# Reading a minibinder interface on a bacterial tRNA-binding domain

A tryptophan on a helix near the N terminus was the landmark of this site on the target, a bacterial tRNA-binding domain-containing protein. A 91-residue minibinder met it, and the neighbouring strands and loops, with helices 3 and 4. All structures and binding effects here were computed, so however plausible, they remain unmeasured predictions.

Target sequence: MSDWQEFRVRAGTVVRAEPNTGARDPAYCLWIDFGPLGELQSSAKVTDRYAAGELVGTQVIAITGFEPIRVGGFRSDVLVLGVLTDRGVVLLRPDQPVAAGDEVA

Starting binder: SVLSAEEAAAQAIKLLEGGSGKDIAKPSEEFMKAVRESKEKAKSPKEFLEAVLNLLEEETRKFRRAGDADKTMFFAQVFFQVLSLYIAVSR

Predicted structure:
């Protein structure tokens, strides 16, 4: 039985971003600070509109509560959210700076 | 009927089977209409919506394990539409 309450939506701060060279589709390996939850990782298909370097220091919105998977050998813990457009994914972000790990409600 | 909140939610989820992460508009509109209608008929709208949320979470996890990023994002987006409704009902 699934427990939807394990899905939590939180802001995180990207601390490192690199190409995921092992992934089948273009993606970045992201290391994301979620404050009290610690640093979690995501492989995110956001290469169409973002350079890796410009992501560092920016905030993103992600779903936490997944079991880890491997994408191109990289551990992916969370799902980084975005708007699906014809020209790639546009990231969701807090409108103003928030604390890492702050929950969306 | 003996339809539980879980069974009613499963019937509603079937409306999403034709959807994808890139084309969510029509399937999600039909789904949300069915969810709202079933919620209004349910003995416990809160329990019904919890069952829907559980099933949407399960579908999201399933497609993520399968490596289907488009369907993962699609079901995650529908999950949040239902979560919004659940919060409104739970106030």

Each step made one change to the binder and was compared with the parent, the best design up to that point. Only improvements were carried forward.

## 1. F80M

Binder F80, on helix 4, rested against target V9. The F80M variant was predicted to be as good a binder as the parent. Methionine touched V9 and target L81, suggesting that another sizeable nonpolar side chain could serve here.

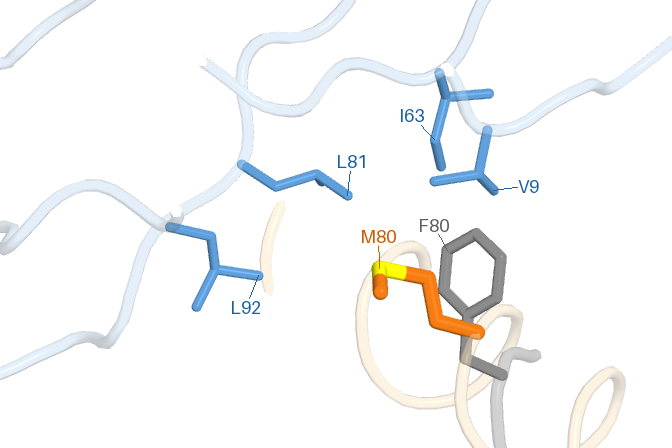
F80M beside target V9, I63, L81 and L92, with the old side chain gray, the new one orange and target residues blue. In every panel, a dashed line is a polar contact in that particular model; a bond that most other predictions lack is treated as absent in the text.

## 2. R64W

On helix 3, R64 lay against target F66 and I69 and hydrogen-bonded to the backbone of E67 and S76. R64W registered as a predicted improvement and was kept. Tryptophan retained F66, I69 and the E67 bond while spreading over target S76, D77, V78 and L79. Its broad ring probably buried more of this surface.

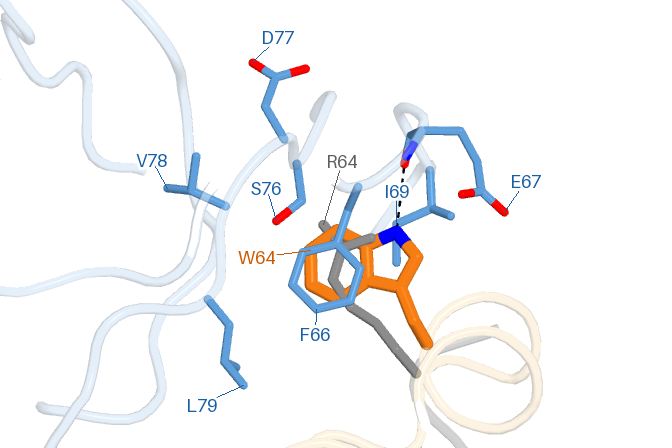
R64W among target F66, E67, I69 and S76 to L79.

## 3. R61D

R61, on helix 3, formed salt bridges with target E6 and E67, touched F7 and hydrogen-bonded to the G65 backbone. With R61D, modelled binding was far worse. No reliable bound arrangement emerged, but a carboxylate on so short a side chain may have been unable to avoid the acidic neighbours.

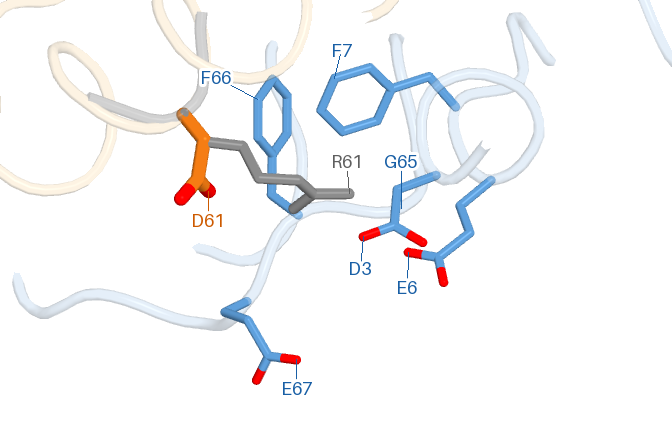
R61D with target E6, F7, G65 and E67.

## 4. A76G

A76, on helix 4, only grazed target I63. A76G greatly enhanced predicted affinity and joined the parent. Glycine lightly brushed target I63, L79 and L81, while binder M73 reached target L84 and binder F80 reached target L81. Removing the methyl group perhaps let the helix settle closer, despite glycine's usual cost to helix stability.

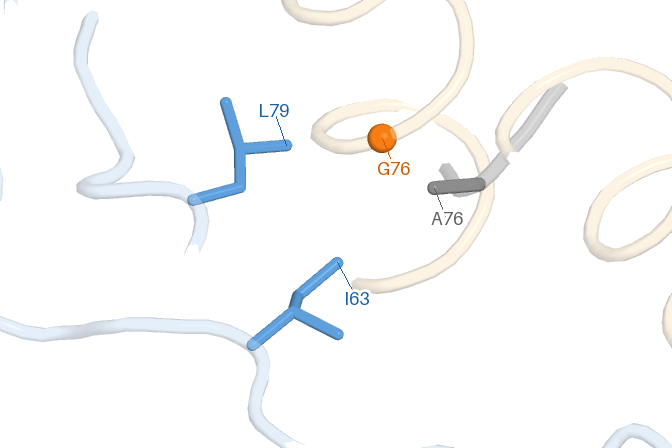
A76G near target I63 and L79.

## 5. M73V

M73, on helix 4, leaned on target L81 and L84. Taken on its own, M73V appeared to strongly disfavor binding in the model. Valine touched target L79 instead, and binder F80 lost target L81 and L92. The short, branched side chain probably lacked methionine's reach.

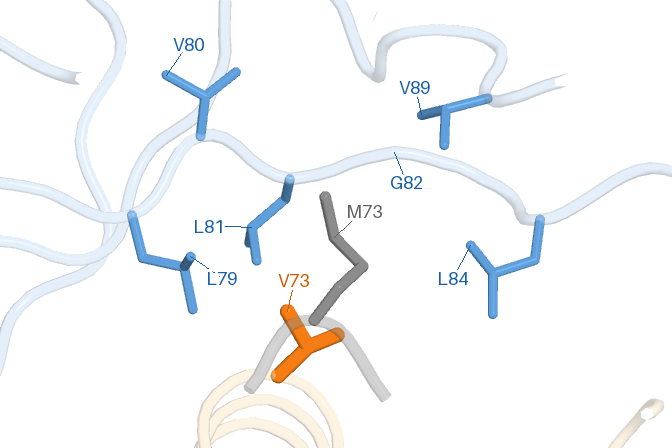
M73V beside target L79, L81 and L84.

## 6. D70E

D70, on helix 4, made a salt bridge with target K45. D70E amounted to a large downgrade in predicted binding. Glutamate carried the same charge but found no lasting partner, suggesting that an extra methylene was enough to spoil the bridge's geometry.

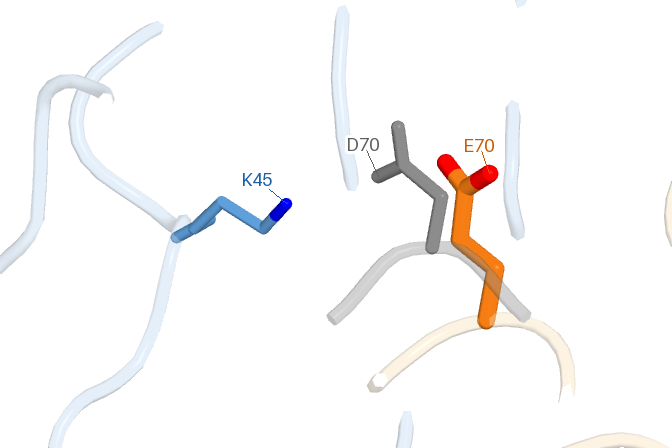
D70E and target K45.

## 7. E57M

E57, on helix 3, contacted target D3, W4 and F7. The E57M variant was a better predicted binder than the parent and replaced it. Methionine touched target S2, W4, F7, I63 and F66. A flexible nonpolar chain likely suited this aromatic patch better than a carboxylate beside acidic D3.

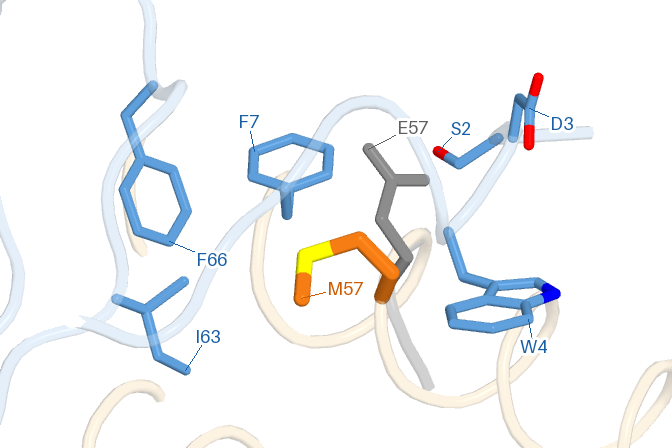
E57M among target S2, D3, W4, F7, I63 and F66.

## 8. F80N

Binder F80 now nestled among target V9, L81, L92 and V104. F80N was computed to be a steep regression from the parent. Asparagine kept only V9. Given the earlier tolerance of methionine, this patch seemed to need nonpolar bulk, which a small amide could not supply.

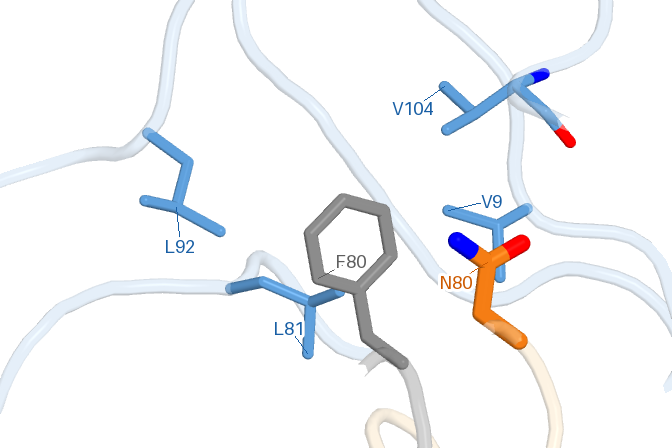
F80N with target V9, L81, L92 and V104.

## 9. W64H

Binder W64 covered target F66, I69 and S76 to L79, and hydrogen-bonded to the E67 backbone. The W64H variant was expected to bind worse. Histidine preserved F66, I69 and the hydrogen bond but lost S76 to L79, probably because its ring was too small to span the site.

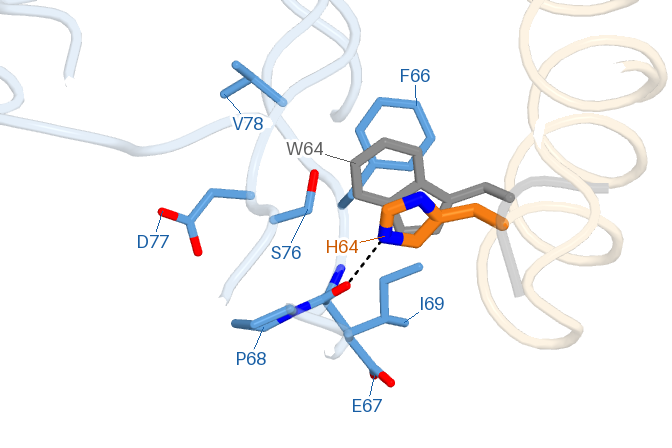
W64H among target F66, E67, I69 and S76 to V78.

## 10. F79R

F79, on helix 4, sat against target W4. F79R sharply reduced predicted affinity. The complex could not be modelled with confidence, leaving no new contacts to inspect. Burying a charge beside the target's tryptophan was a plausible cost.

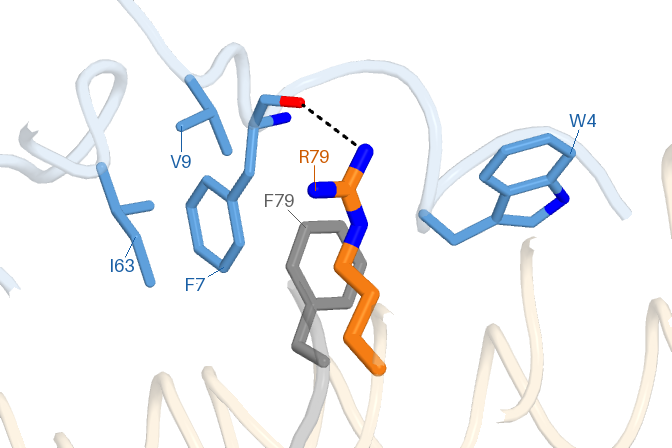
F79R beside target W4, F7, V9 and I63.

## 11. W64Y

The parent's W64 still stretched from target F66 and I69 across S76 to L79. By itself, W64Y appeared to disfavor modelled binding. Tyrosine held F66 and I69 and hydrogen-bonded to the backbone of S76 instead of E67. That bond apparently could not make up for the narrower ring.

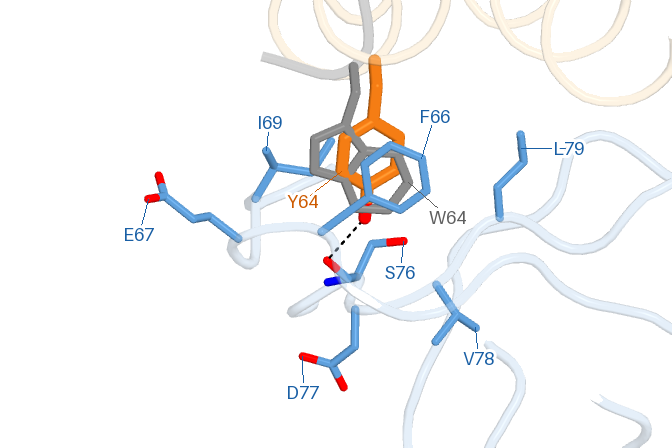
W64Y with target F66, E67, I69 and S76 to L79.

## 12. W64I

The same tryptophan, with its broad contact and its bond to the target E67 backbone, next gave way to isoleucine. W64I was a major downgrade to predicted binding. Isoleucine touched target F66, E67 and I69 but made no hydrogen bond. Losing both ring and bond may explain why it fared worse than histidine or tyrosine.

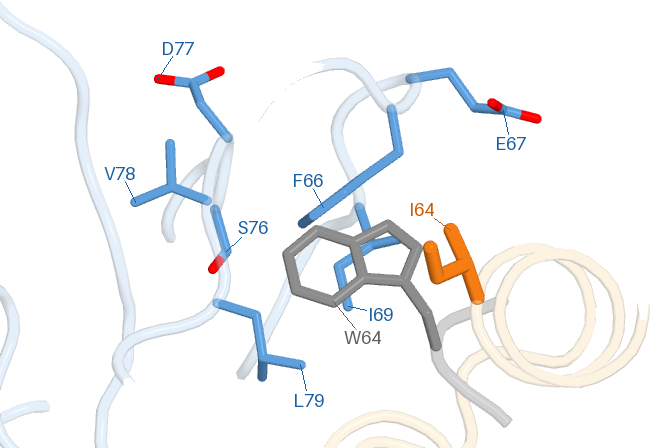
W64I beside target F66, E67, I69 and S76 to L79.

## 13. T60S

T60, on helix 3, rested on target F66. The T60S variant was predicted to bind about as well as the parent. Serine only skimmed F66 and L79, so threonine's methyl group seemed to contribute little.

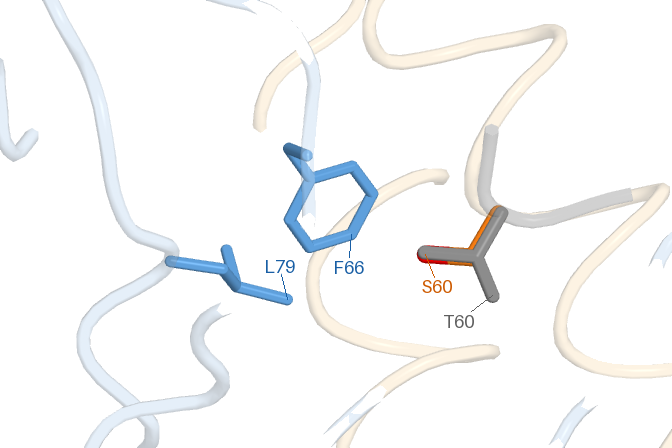
T60S near target F66 and L79.

## 14. L53E

L53, on helix 3, lay against target W4. L53E came out as a regression in computed binding. Glutamate made no persistent contact, binder N54 lost its bond to the W4 backbone, and binder M57 slipped off target S2 and W4. Leucine had probably given the tryptophan nonpolar cover that a carboxylate could not.

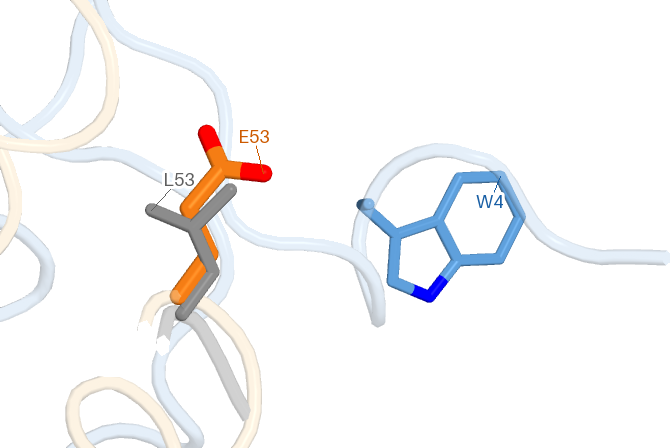
L53E and target W4.

## 15. A69Q

A69, on helix 4, touched target K45. With A69Q, predicted binding stayed about the same. Glutamine kept K45 and added a hydrogen bond to the target S43 backbone, while binder D70 came close to the similarly charged target D25. That repulsion, or the cost of shedding water, may have offset the bond.

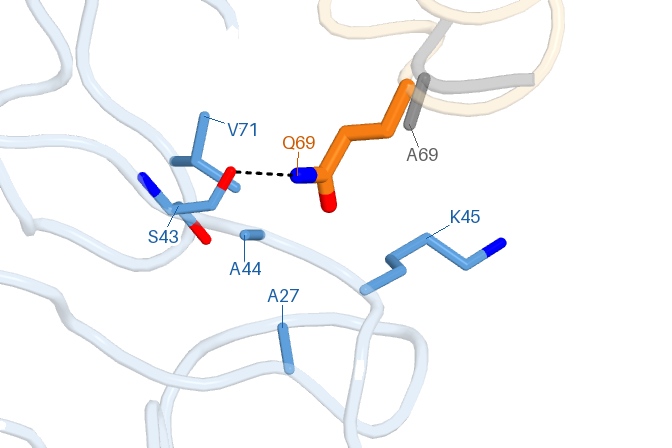
A69Q beside target S43, A44 and K45.

## 16. R61E

In this parent, R61 hydrogen-bonded to target S2 and touched F7, without its earlier salt bridges. R61E was roughly neutral for predicted affinity. Glutamate kept those contacts and added target F66, so positive charge seemed dispensable. Its extra length might explain the contrast with aspartate, although the parents also differed.

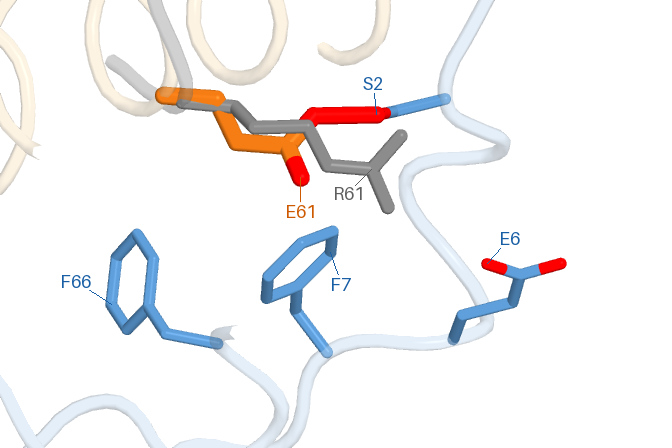
R61E with target S2, E6, F7 and F66.

## 17. T60I

Binder T60 still lay against target F66. Taken alone, T60I appeared binding-neutral in the model. Isoleucine also touched F66, while binder M57 lost target I63 and F66. Together with serine, this suggested a position tolerant of modest shifts in size and polarity.

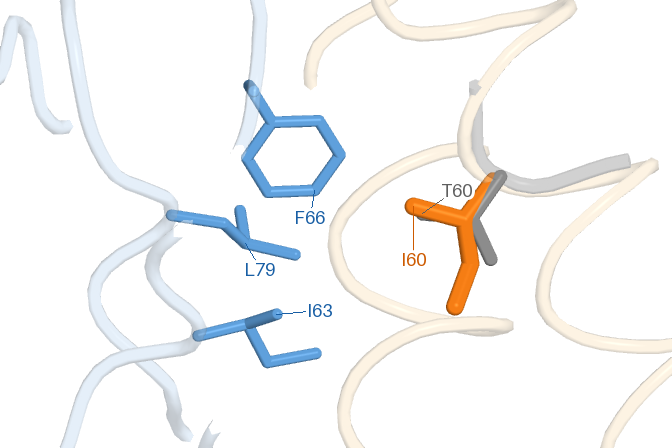
T60I near target I63, F66 and L79.

## 18. Q77T

Q77, on helix 4, made only glancing contact with target L81 and G82. Q77T was an upgrade to predicted binding and was kept. Threonine hydrogen-bonded to the G82 backbone, and binder S20 gained contact with target L84. The short side chain probably placed its hydroxyl with little loss of flexibility.

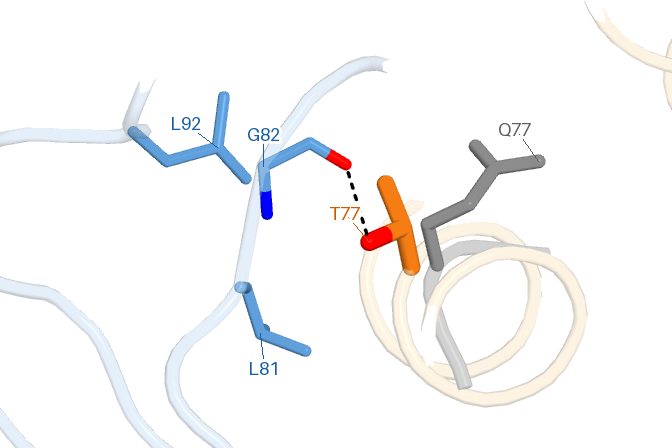
Q77T beside target L81, G82 and L92.

## The best design and what the target wanted

The highest-ranked variant carried E57M + R64W + A76G + Q77T. It was predicted to bind far better than the start, with a confidently modelled interface.

Final binder: SVLSAEEAAAQAIKLLEGGSGKDIAKPSEEFMKAVRESKEKAKSPKEFLEAVLNLLMEETRKFWRAGDADKTMFFGTVFFQVLSLYIAVSR

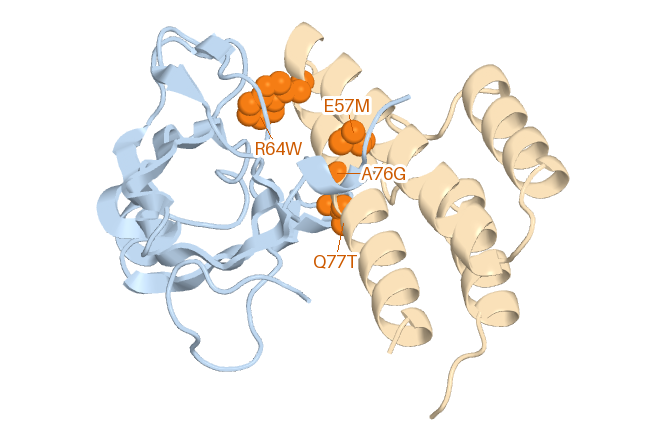
The final complex, with the target pale blue, the binder pale orange and side chains that differ from the start as orange spheres.

On binder helix 3, the predictions favored nonpolar cover for the target's aromatic residues: leucine at 53 against W4, and methionine at 57 against W4 and F7. At 64 they preferred tryptophan, which spanned target F66, I69 and S76 to L79 while bonding to the E67 backbone. Position 60 was permissive, and 61 accepted arginine or glutamate.

On helix 4, they favored methionine's reach at 73, glycine's small size at 76, phenylalanine at 79 against target W4, and a large nonpolar residue at 80 facing target V9 and L81. Short polar side chains completed the interface, with aspartate at 70 pairing with target K45 and threonine at 77 bonding to the target G82 backbone.

The predictions argued against charged or polar replacements at binder 53, 79 and 80, smaller residues at 64 and 73, aspartate at 61, and even the seemingly conservative lengthening of aspartate to glutamate at 70.